# A nanobody against an IS1595 family transposase

The target was an IS1595 family transposase from Bacteroidota, possibly a single domain of it, and the binder was a 116-residue nanobody. The structures and binding effects described here, however plausible, were computed and never measured.

Target sequence: MFQGISASEFRRRFETDHDCRHFLHQSKWGTGYKCRRCGHGQFWKGRTALHARCKNCDYDESVTAYTIFHKSHMRLVKAFAITYQLTRVEEVSALQLAGLFRINFQSALLMKKKVIGVYELASGRKICGPKIRPLKIVV

Starting nanobody: EVKLVESGGGLVQPGGSLRLSCAASGSISSLNIMGWYRQTPGKQRDLVADIFTGGGTFYGDSVKGRFTISRDNTKNTVYLQMNSLKPEDTAVYYCYGERSLYDEYWGQGTQVTVSS

Here is the predicted structure of the unmutated complex.
Amino acid sequence: MFQGISASEFRRRFETDHDCRHFLHQSKWGTGYKCRRCGHGQFWKGRTALHARCKNCDYDESVTAYTIFHKSHMRLVKAFAITYQLTRVEEVSALQLAGLFRINFQSALLMKKKVIGVYELASGRKICGPKIRPLKIVV
Amino acid sequence: EVKLVESGGGLVQPGGSLRLSCAASGSISSLNIMGWYRQTPGKQRDLVADIFTGGGTFYGDSVKGRFTISRDNTKNTVYLQMNSLKPEDTAVYYCYGERSLYDEYWGQGTQVTVSS
């Protein structure tokens, strides 16, 4: 997901929640759209400019749907920053994340579990050893 | 505070090799990632290679198989062995260190020129 992106490049690319939503839009549909309900390959703008509404069946999908960021309690830019940190450090505790990002422990723990769960599904094993990850955030 | 100083750049013929070094002043044991980026005029810096504290590596697609990054924590130094160099490898090469999202370090850069 954030491979090959320096800390300053990450901060520049993801300054606002809109930047994060745009990134998710390109990640999900930039190389092709497929409606989850009917399989059609074309969409309109949905409820907002960053939703995709199927041209065939009108199914309207938000940019965060089917991602680790769906219905997050924290700002999307902060959730992205935590995800970045988790992909760049070999081992980090939820307590360390809470301190670094100034969030409560339970929020840090939940976000860590979401990111690690996606990595383990993609790799077939727990996160340990080298932290070079082809993280897929779309489920 | 960590300061990063690159060396080993220069002029080399196509197909040749160079070895870049990045010496750190201060402890690199607290840096989770060290690496190399390169930049040509008018373009953004591109990843060349990263190395993690645990020894894991990641390479940009254009250098994979030709370049090797290594780390010597006892010497506080990161190396980039560049083999089979091509004219498109011509750039300023920057050493990079990262402790966290908010704590990164850059060297001043060293010029690598691949030309006959």
């Amino acid at each position: 997901m954030f491979q090959g992106i320096s800390a300053s490049e990450f901060r520049r690319r993801f300054e606002t929640d809109h930047d994060c939503r745009h990134f998710l839009h390109q990640s999900k549909w930039g190389t092709g759209y497929k409606c989850r309900r009917c399989g059609h390959g074309q969409f309109w703008k949905g409820r907002t400019a960053l939703h995709a509404r199927c041209k065939n069946c009108d199914y309207d999908e938000s940019v965060t749907a089917y991602t680790i960021f769906h219905k997050s309690h924290m700002r999307l830019v902060k959730a992205f920053a935590i995800t970045y940190q988790l992909t760049r450090v070999e081992e980090v505790s939820a307590l360390q994340l809470a301190g670094l990002f100034r969030i409560n422990f339970q929020s840090a723990l939940l976000m860590k579990k979401k990111v690690i769960g996606v990595y383990e599904l993609a790799s077939g094993r727990k996160i340990c050893g080298p932290k070079i990850r082809p993280l897929k955030i779309v489920v | 505070e960590v300061k990063l100083v690159e060396s080993g750049g220069g002029l080399v013929q196509p197909g040749g090799s160079l070895r870049l070094s990045c010496a750190a002043s201060g402890s690199i044991s607290s840096l989770n990632i060290m690496g190399w980026y390169r930049q040509t005029p008018g373009k953004q810096r591109d990843l060349v290679a990263d190395i993690f504290t645990g020894g894991g590596t990641f390479y940009g697609d254009s250098v994979k198989g030709r370049f090797t990054i290594s780390r010597d924590n006892t010497k506080n130094t990161v190396y980039l062995q560049m083999n089979s160099l091509k004219p498109e490898d011509t750039a300023v090469y920057y050493c990079y260190g990262e402790r966290s999202l908010y704590d990164e370090y850059w060297g001043q850069g060293t010029q690598v020129t691949v030309s006959s």

Residues are numbered sequentially along each chain, without an antibody numbering scheme. In the starting model, the binder's CDR3 lay across a helical face of the target, with Leu101 among the target's Ala7, Phe10, Arg11, Ala81 and Tyr84. The binder's Asp50 and Glu98 formed salt bridges to the target's Arg88, while CDR1 and CDR2 met the adjoining loop at Val89 and Glu90. Framework residues Tyr37, Leu47 and Trp106 rested against the target's N-terminal stretch.

Each variant carried one change to the template, meaning the best design up to that point, and was compared with it.

## The CDR3 tip and CDR1

L101R replaced the leucine on that helical face, whose backbone also hydrogen-bonded to the target's Arg11 and Gln85. Computed against the template, it was strongly negative for binding. The variant could not be placed reliably on the target. Presumably a long, charged side chain was a poor fit for a largely nonpolar pocket bordered by Arg11.

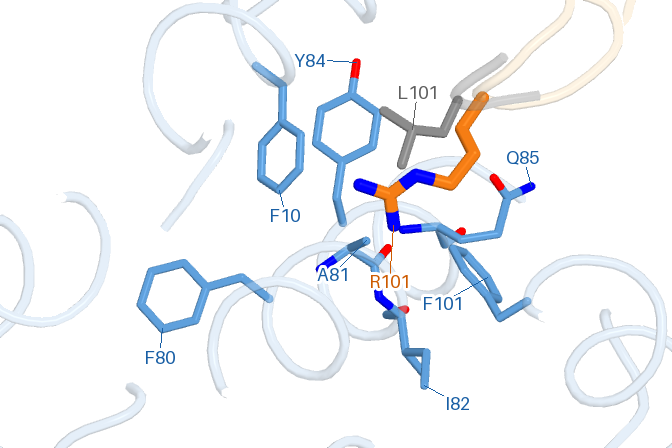
L101R laid onto the template's pose near the target's Phe10, Tyr84 and Phe101, with the old side chain gray, the new one orange and target residues blue. Only one of the repeated predictions is pictured each time, with dashes for its possible hydrogen bonds; the description keeps to bonds found in a majority of the models.

S100N changed the neighboring serine, which only grazed the target's Ala7 and Gln85. The predicted outcome was a gain in binding. The asparagine rested against the target's Leu100, so its extra length probably reached a surface that serine could not. This variant became the template.

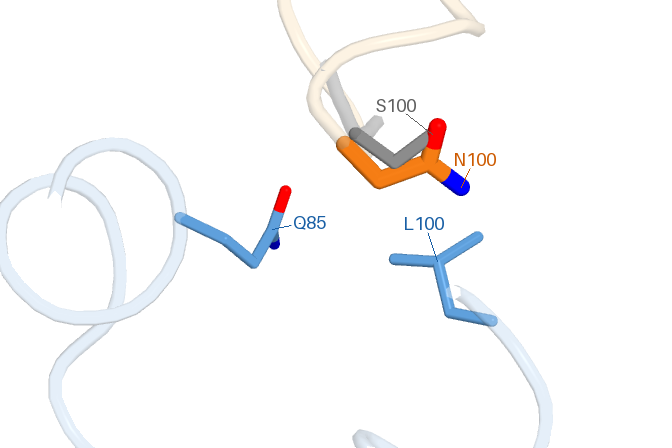
S100N with the target's Gln85 and Leu100.

N32W altered a CDR1 asparagine that lay against the target's Val89. Swapped into the template, it severely impaired modelled binding. Tryptophan still met Val89, and the binder's Asp50 gained a salt bridge to the target's Arg133. However, the binder's Tyr37 lost its hold on Ser6, and Asn100 came away from the target's Leu100. These distant losses suggested that the bulky ring had shifted the whole nanobody.

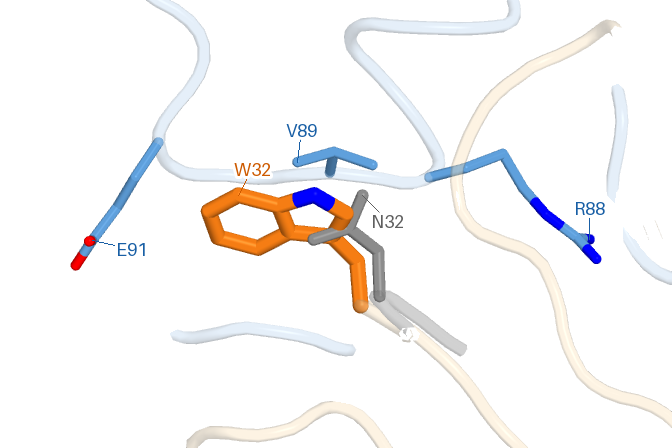
N32W with the target's Arg88, Val89 and Glu91.

Y102L replaced a CDR3 tyrosine that covered the target's Arg11, Leu100 and Phe101. It seemed to leave predicted affinity far lower. Leucine only brushed Arg11, and the salt bridge from the binder's Asp50 to Arg88 disappeared. A shorter, branched side chain apparently could not span the patch as a flat ring did.

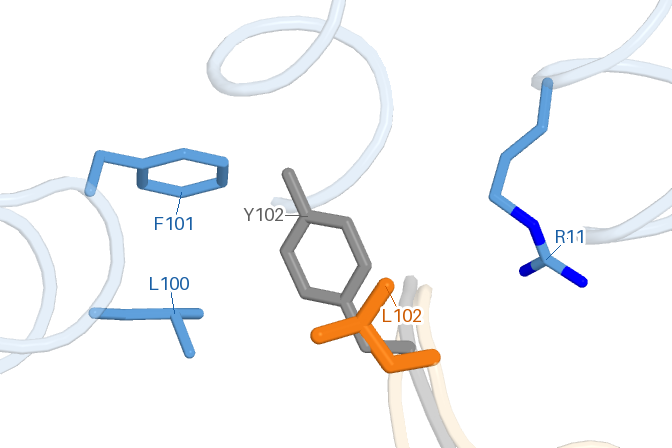
Y102L with the target's Arg11, Leu100 and Phe101.

Y102F removed only the hydroxyl from the same tyrosine. This mutant was expected to bind about as well as the template. Phenylalanine kept the contacts with the target's Arg11, Leu100 and Phe101, suggesting that the ring sufficed in this particular background. The template retained tyrosine.

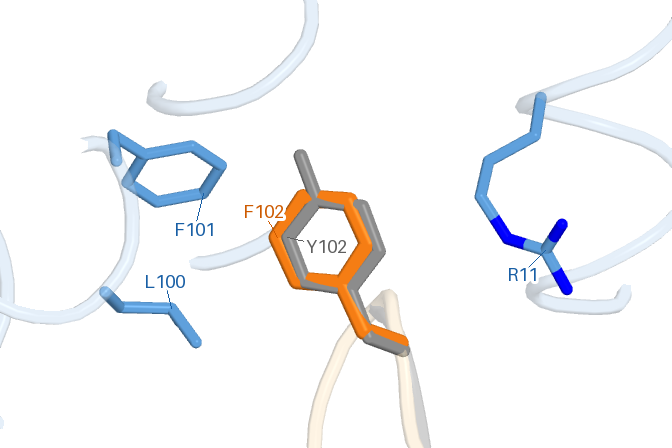
Y102F with the target's Arg11, Leu100 and Phe101.

## Around the target's Arg88 and Glu90

T53S trimmed a methyl group from a CDR2 threonine that had no consistent contact with the target. The computed comparison was flat for binding. Serine stayed clear of the target too, so there was probably little to gain or lose, and the change was not kept.

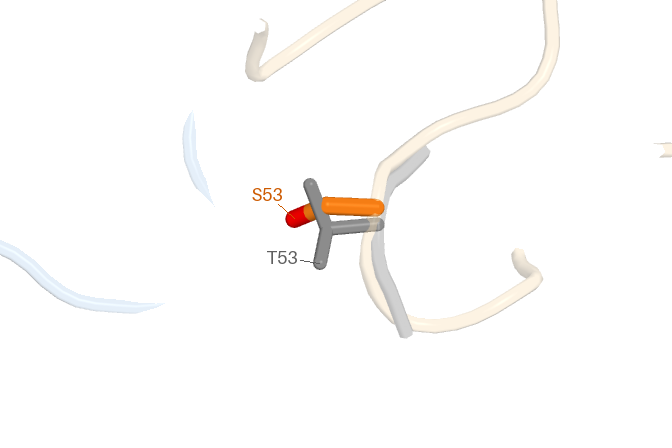
T53S, with no target residue near enough to be drawn.

N32E put a negative charge on the CDR1 position beside the target's Val89. The predicted outcome was a large loss of binding. Glutamate kept that contact and even hydrogen-bonded to the backbone of the target's Glu90, but this brought it close to Glu90's own negative charge. Repulsion likely outweighed the new bond. Taken with the tryptophan result, this suggested that the position favored something small and neutral.

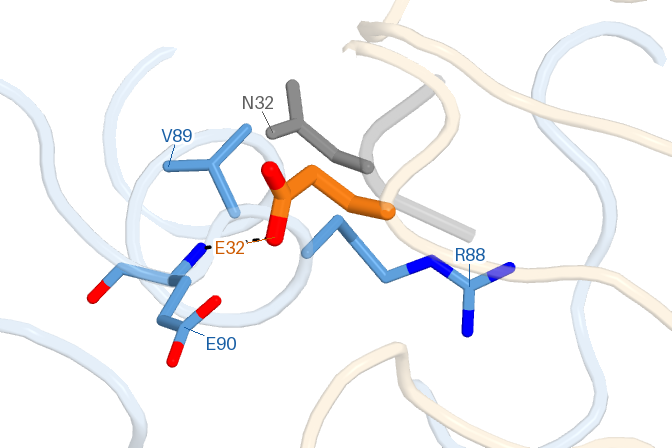
N32E with the target's Arg88, Val89 and Glu90.

G54I added a branched side chain to a CDR2 glycine whose backbone hydrogen-bonded to the target's Glu90. In the template, this change sharply impaired predicted binding. No dependable complex emerged, so there were no new contacts to inspect. Glycine allows close approaches and backbone angles that isoleucine does not, and either might have mattered.

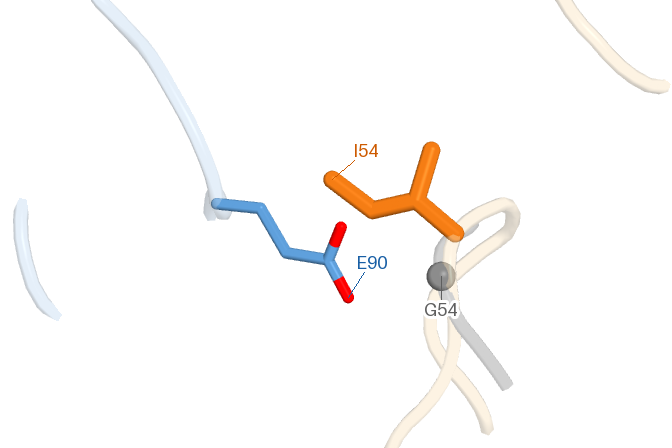
G54I laid onto the template's pose beside the target's Glu90.

E98R reversed the charge of a CDR3 glutamate that touched the target's Ala7, hydrogen-bonded to Tyr84 and formed a salt bridge with Arg88. Modelled affinity came out far lower, and the variant's position on the target was uncertain. The simplest reading was that an attraction to Arg88 had become a repulsion, with a longer side chain to accommodate as well.

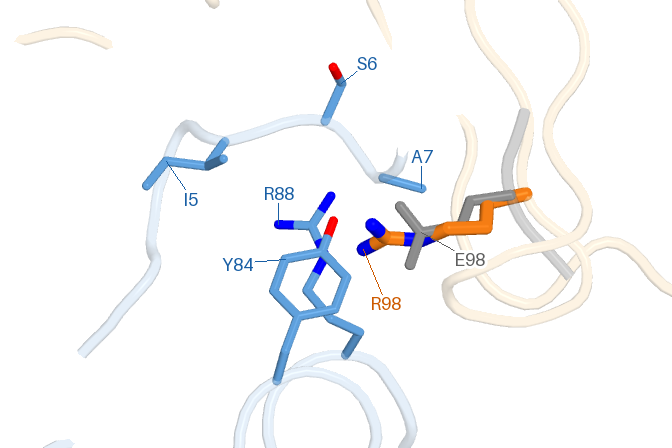
E98R laid onto the template's pose near the target's Ala7, Tyr84 and Arg88.

## CDR3 on the helical face

L101V shortened the leucine, which in this template touched the target's Ala7, Phe10, Arg11, Ala81, Tyr84 and Phe101. The mutant was predicted to bind more avidly than the template. Valine kept the aromatic partners Phe10, Tyr84 and Phe101, along with the backbone hydrogen bonds to Arg11 and Gln85. A shorter set of contacts did not itself explain a gain, though branching next to the backbone may have steadied the loop. This variant, carrying S100N/L101V, became the template.

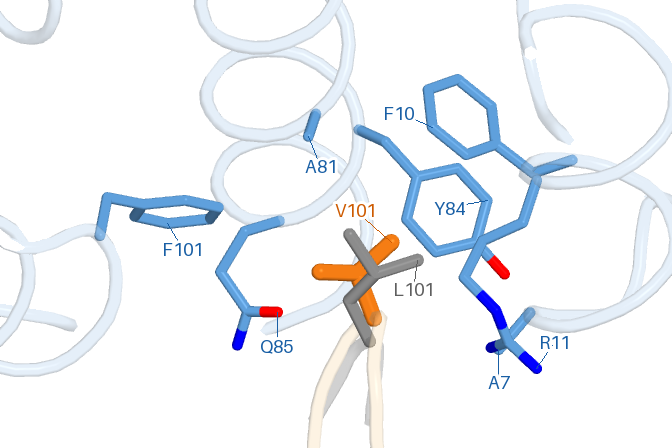
L101V among the target's Phe10, Tyr84 and Phe101.

Y102T put a small polar residue in place of the tyrosine covering the target's Arg11, Leu100 and Phe101. Computed against the template, it was negative for binding. Like leucine before it, threonine made only glancing contact with Arg11, probably because it lacked the ring's reach.

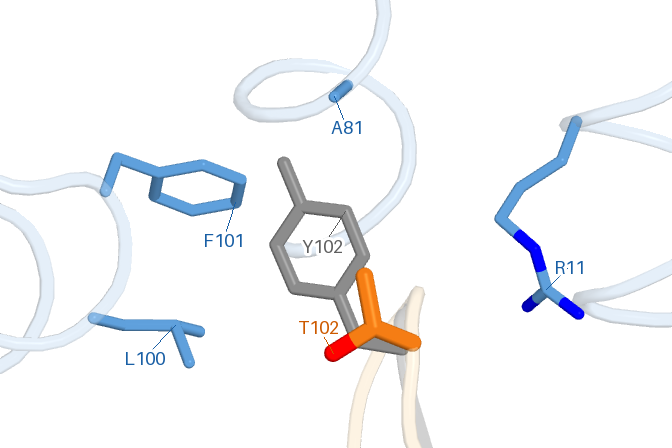
Y102T with the target's Arg11, Ala81, Leu100 and Phe101.

## CDR2 and the adjoining CDR3 contacts

F52L changed a CDR2 phenylalanine that now lay against the target's Arg88 and Pro130. The predicted outcome was no real change in binding. Leucine leaned on Glu90 instead, which suggested that this site could trade one contact for another. Phenylalanine stayed.

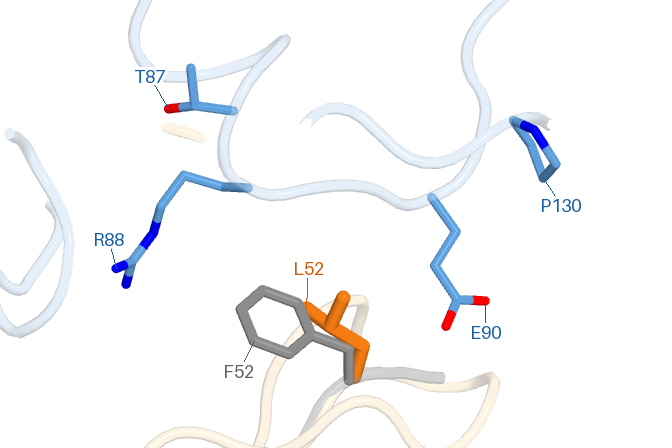
F52L with the target's Arg88, Glu90 and Pro130.

V101I added a carbon to the valine seated against the target's Phe10, Tyr84 and Phe101. Swapped into the template, it did not appreciably alter modelled binding. Isoleucine kept those contacts and the backbone hydrogen bonds, and also reached Arg11 and Ala81, while the binder's Glu98 lost its packing against Tyr84. The pocket seemed to accept either beta-branched residue, and valine was retained.

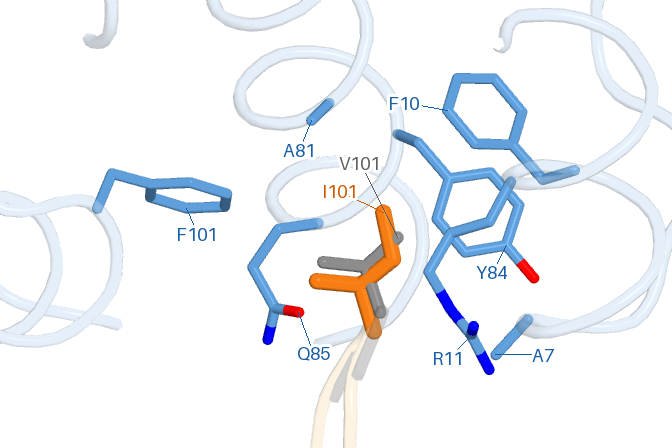
V101I with the target's Phe10, Arg11, Ala81, Tyr84 and Phe101.

G56F placed a ring on a CDR2 glycine that only skimmed the target's Pro130. It seemed to leave predicted affinity where it was. Phenylalanine did settle against Pro130, but such a peripheral contact was apparently worth little, and the change was not adopted.

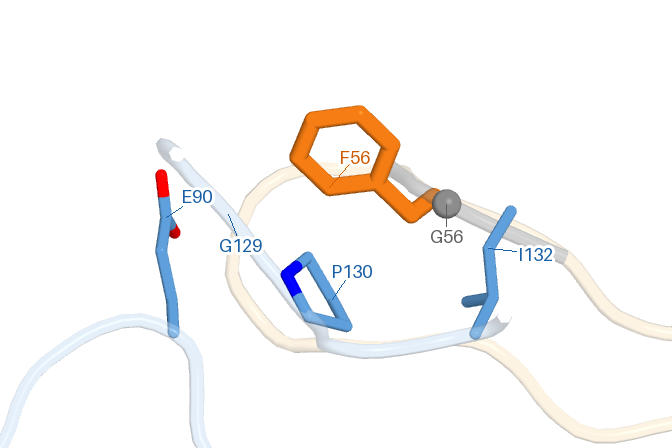
G56F with the target's Glu90, Pro130 and Ile132.

N100G removed the binder's side chain that rested on the target's Leu100. The mutant was expected to bind less avidly than the template. Glycine made only faint contacts with Ala7, Tyr84, Gln85 and Val89, and the binder's Asp50 and Phe52 both disengaged from Arg88. As with serine, the lack of reach to Leu100 was a plausible cause, and glycine may also have loosened the loop.

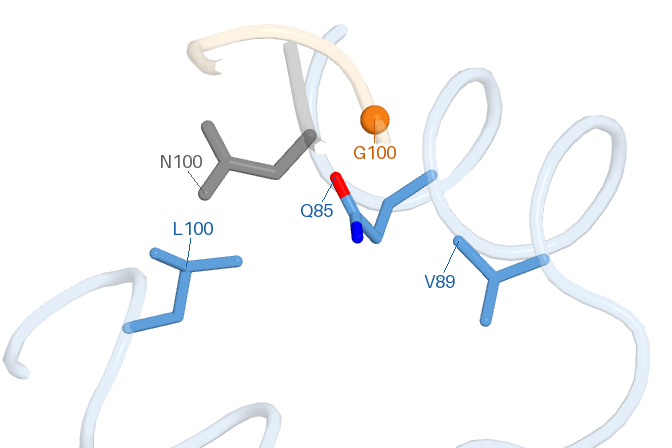
N100G with the target's Gln85, Val89 and Leu100.

F52W enlarged the CDR2 ring lying on the target's Arg88 and Pro130. The computed result was flat for binding. Tryptophan spread across Thr87, Arg88, Val89 and Glu90, but the binder's Asp50 lost its salt bridge to Arg88. The effects may have cancelled, and the position again looked tolerant of different hydrophobic shapes. The template was unchanged.

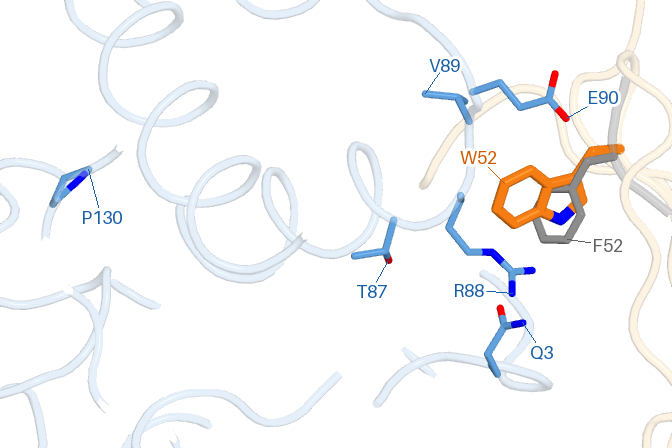
F52W with the target's Thr87, Arg88, Val89 and Glu90.

## The base and tip of CDR3

Y96L replaced a tyrosine that lay against the target's Ser6 and hydrogen-bonded to the backbone of Ala7. The predicted outcome was a loss of binding. Leucine, with no hydroxyl to offer, only brushed Ser6 and Arg88. The binder's Glu98 picked up a hydrogen bond to the Ala7 backbone, but this apparently did not make up for the tyrosine's combined packing and bonding.

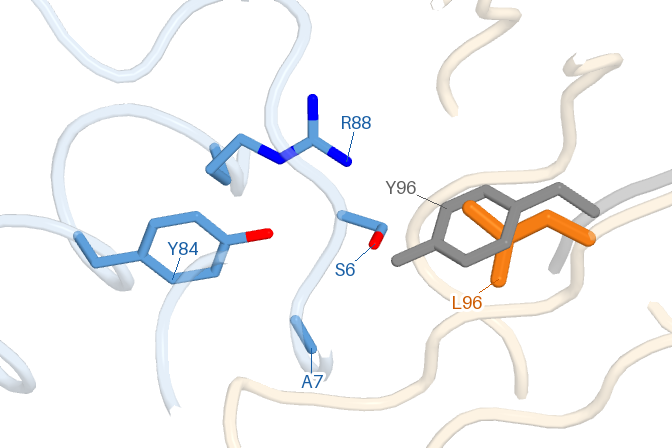
Y96L with the target's Ser6, Ala7 and Arg88.

Y102F was tried again, now next to the binder's Val101, with the tyrosine still covering the target's Arg11, Leu100 and Phe101. This time it severely impaired predicted binding, and no trustworthy placement was found. The tyrosine's contacts did not explain the difference from the earlier result. The two templates differed only by L101V, so the hydroxyl's importance may have depended on that neighbor, though the uncertain structure left this unresolved.

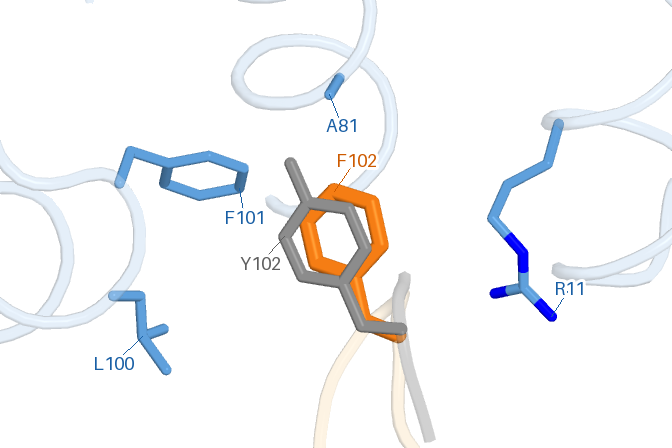
Y102F in the Val101 template, with the target's Arg11, Ala81, Leu100 and Phe101.

## What the target wants from a binder

The best design carried S100N/L101V. It was predicted to bind far better than the starting nanobody, with a confidently modelled interface.

Final nanobody: EVKLVESGGGLVQPGGSLRLSCAASGSISSLNIMGWYRQTPGKQRDLVADIFTGGGTFYGDSVKGRFTISRDNTKNTVYLQMNSLKPEDTAVYYCYGERNVYDEYWGQGTQVTVSS

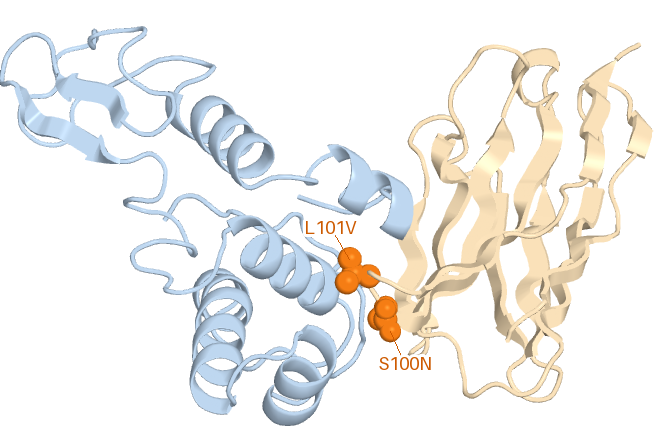
The whole final complex, with the target pale blue, the binder pale orange and the changed side chains as orange spheres.

The predictions favored an interface built around CDR3. Binder position 101 did best with a beta-branched hydrophobic residue, valine or isoleucine, against the target's Phe10, Tyr84 and Phe101. Asparagine at binder position 100 reached the target's Leu100, which serine and glycine did not. Tyrosine was the dependable choice at 102, covering the target's Arg11, Leu100 and Phe101, since phenylalanine held up in only one background. The models also favored tyrosine at 96 for the target's Ser6 and Ala7, and glutamate at 98 facing Arg88.

Beside the target's Val89 and Glu90, they favored keeping the binder's small, neutral Asn32 and Gly54. Binder positions 52, 53 and 56 tolerated the changes tried but offered no predicted gain. The things to avoid were positive charge at 98 or 101, negative charge at 32, bulk at 32 or 54, and loss of the ring at 96 or 102. Added contacts alone were a poor guide, especially when they displaced others or brought like charges together.